The binder covered a surface of the target, a DUF2922 family protein, where strands, a helix and the adjoining loops met. Hydrophobic side chains lay there alongside acidic residues and backbone groups available for hydrogen bonding. Nothing here was measured at the bench; all structures and binding effects were computed.

Target sequence: MEKKTLQMVFTTQGGSTMTISVNDPKSNLTDNEVKSAMEELITLGVFTSSTGDPIAKKSAQIITQTTQELSLA

Starting design, a 76-residue minibinder: QSIMEIFNDLVDRYRNGNLGTRKAVVRKLRIILRNRRPAYRALKRVSEAGGEEFKAVAKLARPEYRKFSREVAAAQ

A model of the two together, with the target as the first chain:
């Protein structure tokens, strides 16, 4: 089984970082679409952290995890 | 920290805080309530399914928050 997660990492007002993660990023997701979403999330101000609101994009990555079930019978 | 946990903490501080605390909290609550649907759409543009943040923003868009949203928009 394969699971994909998009992690969008921001710097915060307090100088630390925060991450907004979503599951199942779109197929063929472009770098510009991620940049645009991150910039909008900064502007909208809806998300925050213990060190304040996101103020800049830091990084983004797609994490792919695969799970192989083993038999224990 | 999820947006729902942050929202609930702000609501608690709004209802139980002193006047100075309430004014600061109202500003953030208004931002969250005004921008919850644009935030949902921004996440939807990059994701087909969801996640904790996606689910949290969707909950805030439910009708049960409409009355509170209007109350906060009218607050001093």
């Amino acid at each position: 089984m394969e699971k994909k997660t998009l992690q969008m990492v921001f710097t915060t007002q307090g100088g630390s970082t925060m991450t907004i993660s979503v599951n199942d990023p779109k197929s063929n997701l472009t770098d510009n679409e991620v940049k645009s979403a991150m910039e909008e999330l900064i502007t909208l101000g809806v998300f925050t952290s213990s060190t304040g609101d996101p103020i800049a994009k830091k990084s983004a990555q797609i994490i792919t995890q695969t799970t192989q079930e083993l038999s224990l019978a | 920290q999820s947006i729902m946990e942050i929202f609930n903490d702000l609501v608690d501080r709004y209802r139980n805080g002193n006047l100075g605390t309430r004014k600061a909290v109202v500003r953030k609550l208004r931002i969250i309530l005004r921008n919850r649907r644009p935030a949902y759409r921004a996440l939807k543009r990059v994701s087909e399914a969801g996640g904790e943040e996606f689910k949290a923003v969707a909950k805030l868009a439910r009708p049960e928050y409409r009355k509170f949203s209007r109350e906060v928009a009218a607050a001093q």

In the starting model, the binder's second helix made most of the contacts, reaching from the target's L44 to F47 stretch across to its K26 loop. The first and third helices also met target F47. Each step below was made on the best design up to that point, called the parent, and judged against it. All mutations were in the binder.

In the computational screen, the first step, N35M/G50T, was predicted to weaken binding sharply. In the parent, N35 on the second helix had rested against target L44 and hydrogen-bonded to its backbone, while the backbone of G50 had bonded to target N23. Methionine removed the amide, and threonine may have crowded the start of the third helix. The variant could not be placed reliably on the target, so these explanations were inferences from the parent alone.

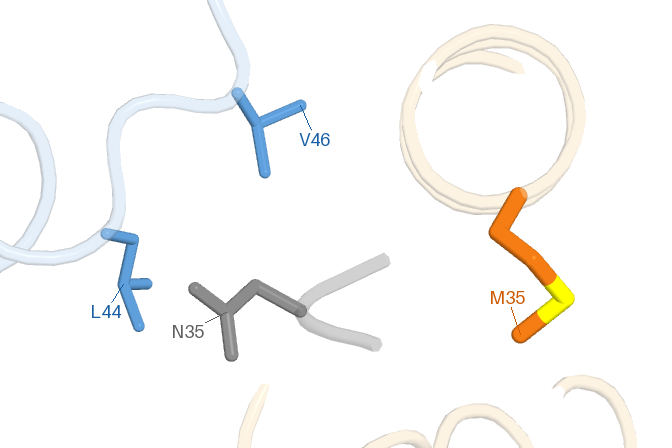
N35M overlaid on the parent's pose near target L44 and V46, with the old side chain gray, the new one orange and target residues blue. Throughout, dashed lines are the polar contacts of just the one model drawn; the discussion ignores those that don't recur across predictions.

With I31Y/R45Q swapped in, the design ended up a far weaker predicted binder. I31 had lain against target G45, and R45 had formed a salt bridge with target E40 as well as a backbone hydrogen bond to target K26. No dependable complex emerged, but tyrosine was plausibly too large for the close approach to glycine, and neutral glutamine could not replace the charge pair.

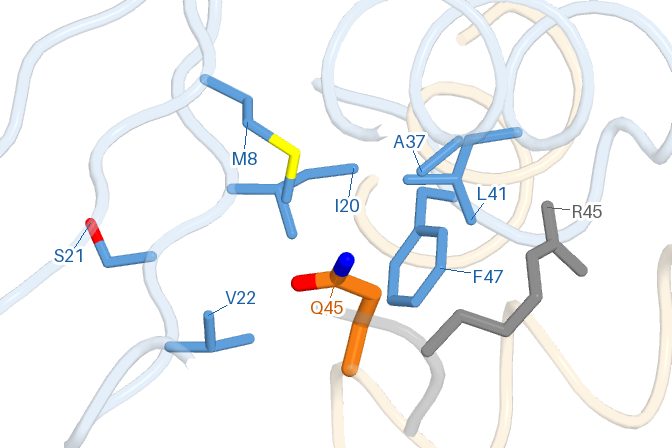
R45Q on the parent's pose, with target residues including V22, A37, L41 and F47.

The A39W/R45M variant's affinity was estimated to be much lower than the parent's. The methyl group of A39 had sat against target V46, where an indole ring probably lacked room. Methionine kept much of arginine's reach but offered target E40 no positive charge. The binding geometry was uncertain, and either mutation could have been responsible.

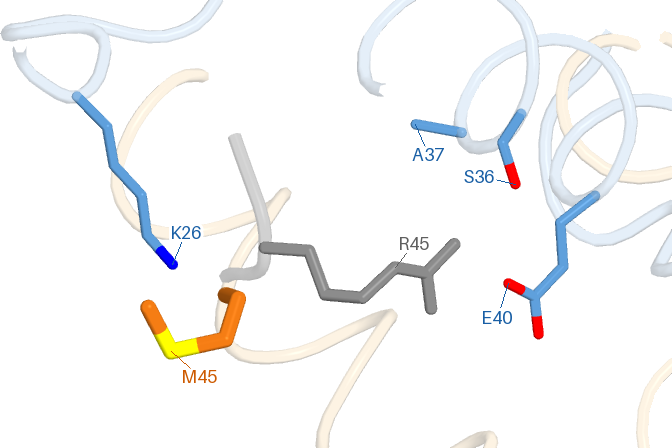
R45M on the parent's pose, beside target K26, S36, A37 and E40.

The I3L/A49E change hurt predicted binding badly. I3, on the first helix, had touched target F47, and A49, on the third, had touched target D24. Leucine altered only the branching of a hydrophobic side chain, whereas glutamate brought a negative charge toward an aspartate. Repulsion was a reasonable suspicion, though there was no trustworthy model to check it against.

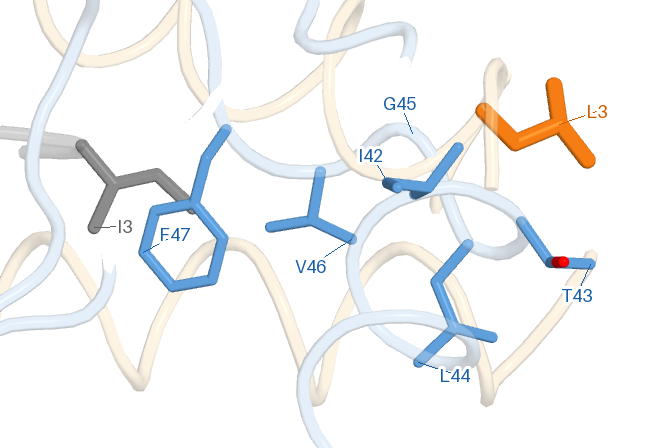
I3L on the parent's pose, with the target stretch from I42 to F47.

The binder bearing K28L/N35W was expected to stick far less well than the parent. K28 had both hydrogen-bonded to the backbone of target G45 and formed a salt bridge with target D53, and leucine could do neither. Tryptophan meanwhile replaced a compact amide beside target L44 with a bulky ring. The added hydrophobic surface did not yield a convincing complex.

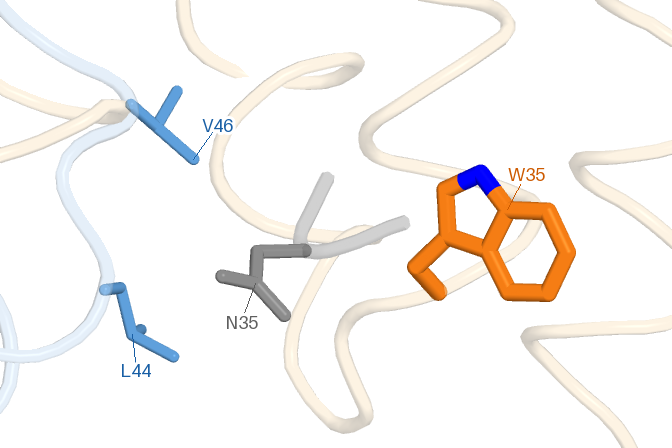
N35W on the parent's pose, next to target L44 and V46.

L43H/K44R was predicted to be strongly detrimental, and left the binder's position unresolved. L43 had nestled among target V22, L41 and F47, while K44 had only grazed target K26. Putting a polar imidazole into that hydrophobic cluster seemed a likelier cause than exchanging basic residues at the rim, although the two were not tested apart.

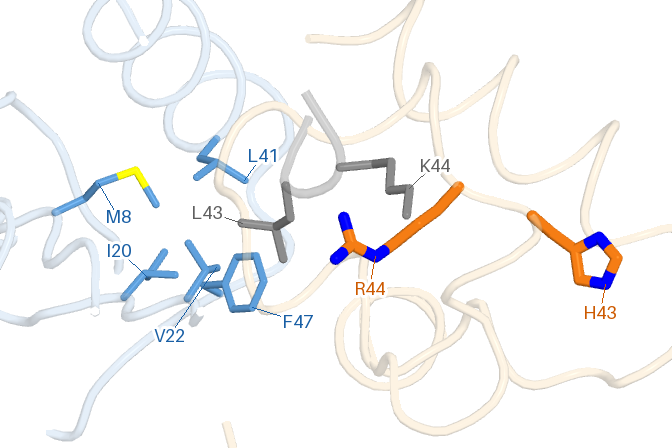
L43H/K44R on the parent's pose, with target M8, I20, V22, L41 and F47.

In the next step, N35G/E48F was computed to weaken binding greatly. Glycine removed the side chain that had met target L44 and may have loosened the second helix. E48 had shared a backbone hydrogen bond with target D24 and leaned on target K26, polar surroundings that probably offered little to a phenyl ring. The new contacts could not be established.

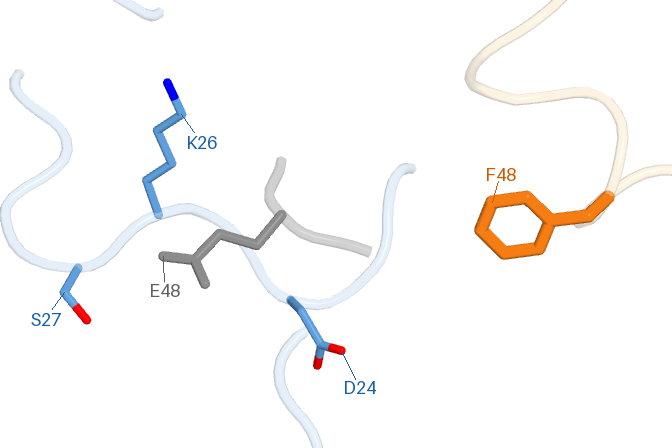
E48F on the parent's pose, near target D24, K26 and S27.

Introducing N35Y/A42G left a much weaker binder in the prediction, with no settled placement. A42 had fitted against E40 on the target's helix, and glycine gave up both that methyl group and alanine's preference for helices. Tyrosine changed the size and hydrogen-bonding geometry of the residue facing target L44, which could have added to the cost.

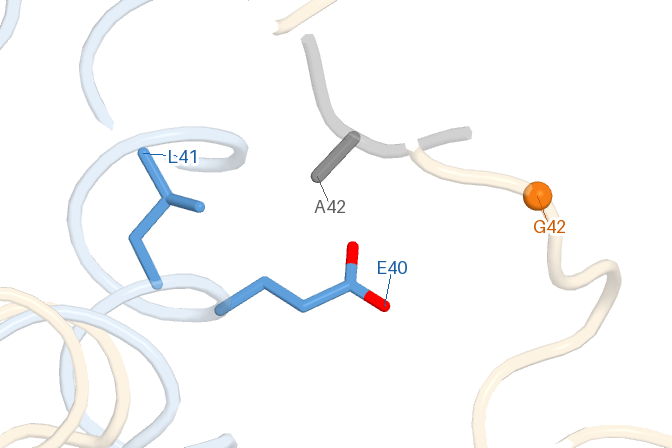
A42G on the parent's pose, beside target E40 and L41.

For I31W/R45Y, estimated affinity fell far below the parent's. As in the second step, an aromatic ring replaced the isoleucine against target G45, and the charge facing target E40 disappeared. The complex was again poorly defined. The repeat suggested that this combination suited the site poorly, without showing which half mattered more.

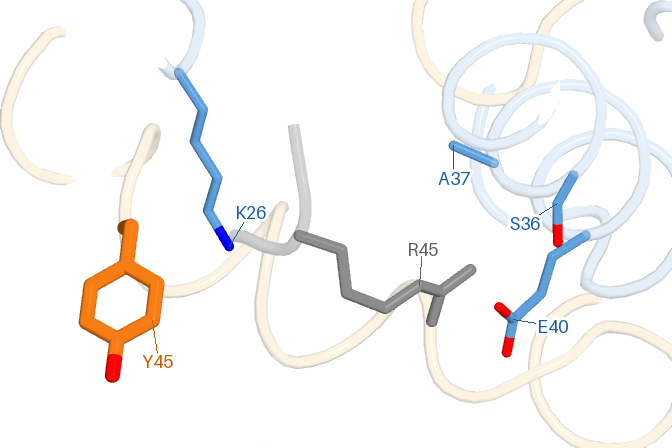
R45Y on the parent's pose, with target K26, S36, A37 and E40.

The A39D/A49L change did severe harm to modelled binding. Judging from the parent, since the variant had no reliable fit, both mutations mismatched their surroundings. Aspartate put a charge where alanine had touched hydrophobic target V46, and leucine put a larger nonpolar group beside acidic target D24.

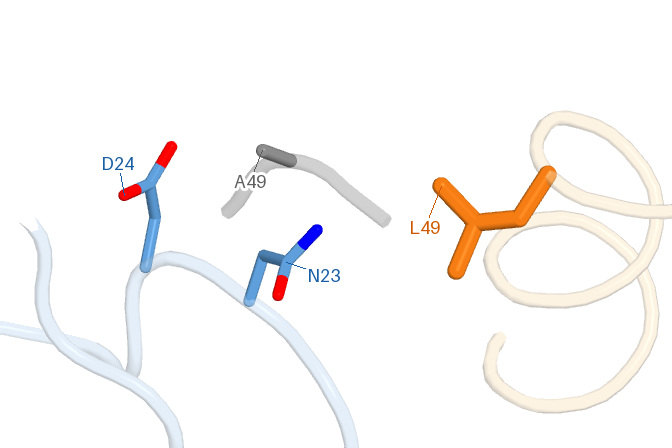
A49L on the parent's pose, next to target N23 and D24.

Carrying N35W/R45W, the binder was predicted to hold the target much more weakly than the parent did. Large rings replaced both the amide that had bonded to target L44 and the arginine that had paired with target E40. No clear binding mode resulted, and so there was no evidence that either tryptophan found a pocket.

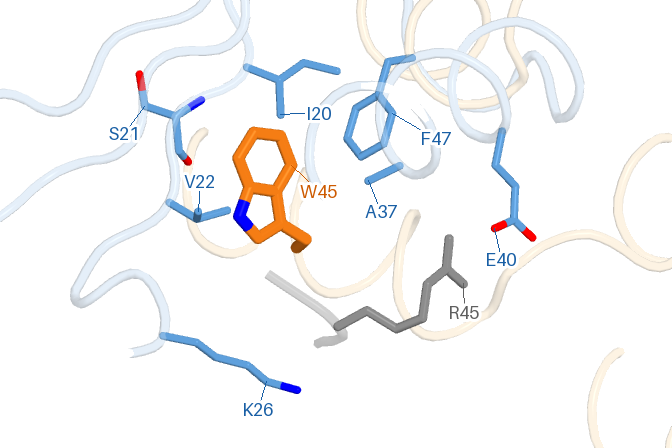
R45W on the parent's pose, with target residues including V22, K26, A37 and E40.

A49L/E53M was judged by the computation to be highly unfavorable. In the parent, A49 had touched target D24, and E53 had lain across target I20 and F47. The variant adopted a different pose: L49 sat among target L6, M8, L29, E33 and A37 and made a backbone hydrogen bond with target K26, while the backbone of M53 bonded to target D24. L49 had thus taken on much the same role as binder V46 in the parent. The new leucine may have encouraged a shifted fit that looked good locally but was poorer overall.

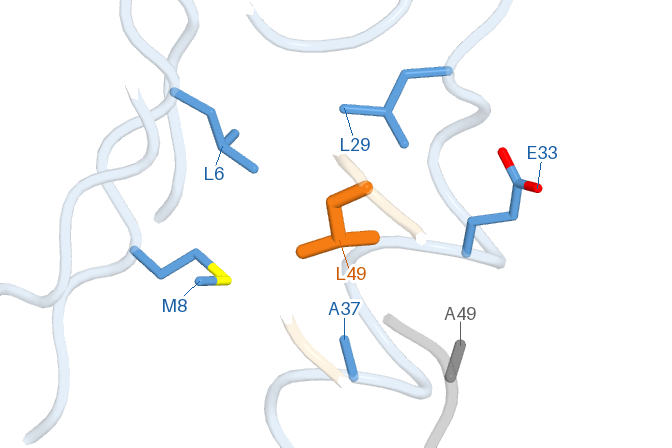
A49L among target L6, M8, L29, E33 and A37, with the parent laid onto the new pose.

I3W/K67E was predicted to strengthen binding, and it replaced the starting design as parent. W3 kept isoleucine's contact with target F47, added one with target V46 and hydrogen-bonded to that valine's backbone. Elsewhere, binder A39 reached target F47 and binder A49 reached target N23, while binder L43 lost touch with target V22. Position 67, on the third helix, had no consistent target contact before or after. Tryptophan's combination of a broad ring and a hydrogen-bond donor offered an explanation, but an indirect effect of the charge reversal remained possible.

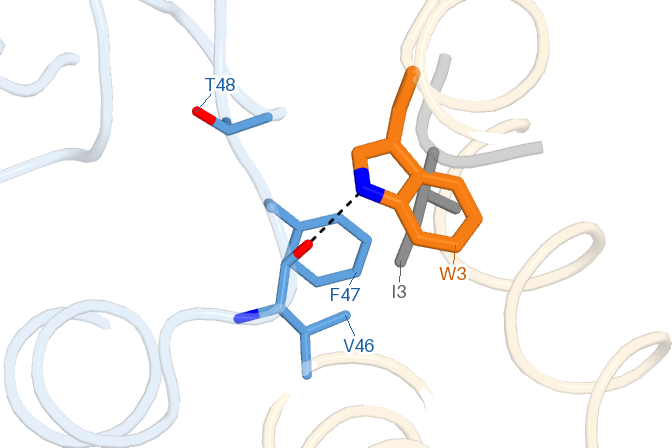
I3W with target V46, F47 and T48.

Adding A42R/S47F to this parent produced a far weaker predicted binder. A42 had been tucked against target E40 and L41, and S47, in a binder loop, had touched target V22 and bonded to the backbone of target N23. Arginine might have paired with the glutamate, and phenylalanine with the valine, but no credible complex appeared. Crowding and loss of the serine hydroxyl were plausible reasons.

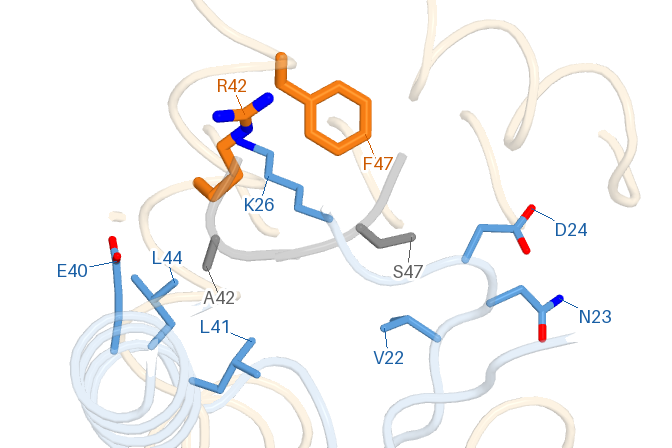
A42R/S47F on the parent's pose, with target residues including V22, N23, E40 and L41.

The affinity of L43A/E53L was estimated to be far lower than the parent's. Alanine removed most of the side chain that had met target L41 and F47, and leucine replaced the glutamate lying on target I20 and F47. Where the variant would sit was unclear. Together with the histidine result, this suggested that position 43 needed both bulk and hydrophobicity, although each test included another mutation.

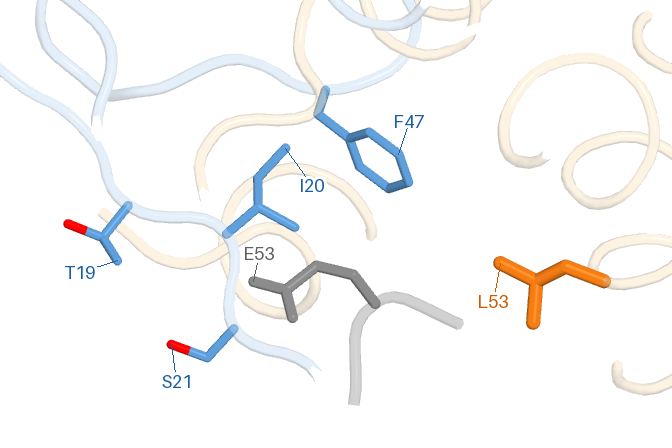
E53L on the parent's pose, near target T19, I20, S21 and F47.

The W3I/E48P change helped predicted binding greatly and became the parent, with K67E retained. The restored I3 gave up tryptophan's contacts with target V46 and settled against target V22 and F47. Binder Q1 gained backbone-to-backbone hydrogen bonds with T19 and S21 on the target's strand, and binder I6 moved from target T48 and S49 to target I20. Binder A39 lost its contact with target F47.

P48 only brushed target D24 and K26, and the backbone hydrogen bond that E48 had made with that aspartate was gone. Proline may instead have stiffened the start of the third helix in a way that favored the new arrangement. Because the starting design already had I3, the gain over that design pointed to E48P, K67E or the two together.

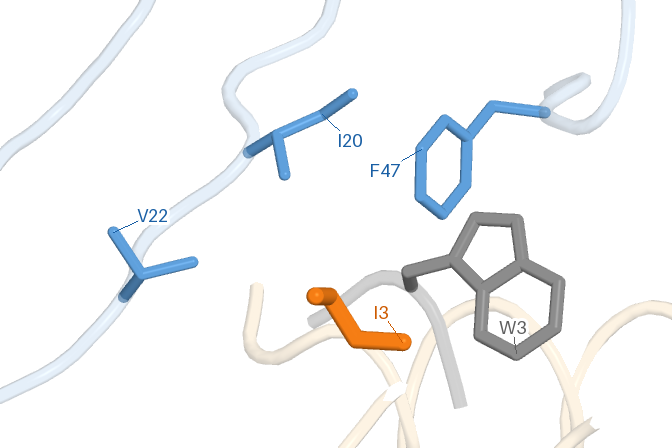
W3I with target I20, V22 and F47, the previous binder laid onto the new pose.

The binder bearing Q1Y/A39G was expected to stick about as well as the parent, and was not carried forward. Y1 kept the hydrogen bonds to target T19 and S21, consistent with their being made by the main chain. G39 lost alanine's contact with target V46 and only skimmed target L44. Binder R13 exchanged its packing against target S49 for a hydrogen bond to that residue's backbone, and binder N35 lost its bond to target L44. These shifts were apparently minor or offsetting.

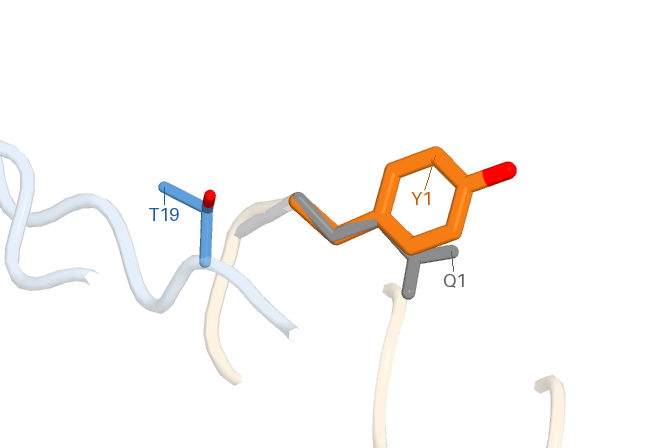
Q1Y beside target T19.

The best design overall came from the W3I/E48P step and differed from the start only by E48P/K67E. It was predicted to bind far better than the starting design, and its interface was modelled with confidence.

Final design: QSIMEIFNDLVDRYRNGNLGTRKAVVRKLRIILRNRRPAYRALKRVSPAGGEEFKAVAKLARPEYREFSREVAAAQ

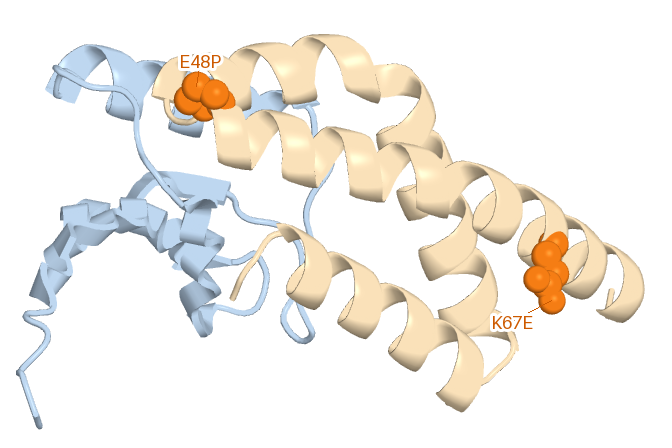
The whole final complex, with the target pale blue, the binder pale orange and the side chains that differ from the start as orange spheres.

The predictions favored a binder that covered the target's hydrophobic center, mostly with medium-sized aliphatic side chains. Binder I3, I6, L43 and F54 gathered around target F47, while binder I31, I32 and A39 met target V46, and the binder's own V46 fitted against target L6, L29 and A37. Close approaches suited small residues: alanine or glycine at binder position 39, alanine at 42 and serine at 47.

Around that center, the favored polar contacts mostly involved the target's backbone. Binder position 1, as glutamine or tyrosine, paired with target T19 and S21, binder S47 bonded to target N23, and the main chain of binder R45 and V46 held target K26. Binder K28 supplied a positive charge for target D53. Proline at 48 and glutamate at 67 were worth keeping despite little or no direct contact. So were binder N35 and R45, although the N35 hydrogen bond appeared dispensable and the R45 salt bridge was not among the final contacts.

The predictions disfavored variants with aromatic residues at binder positions 31, 35, 39, 45, 47 or 48, acidic ones at 39 or 49, leucine at 49, or a small or polar residue at 43. Since every step changed two positions, these warnings rested on pairs of mutations and did not establish the cost of any one alone.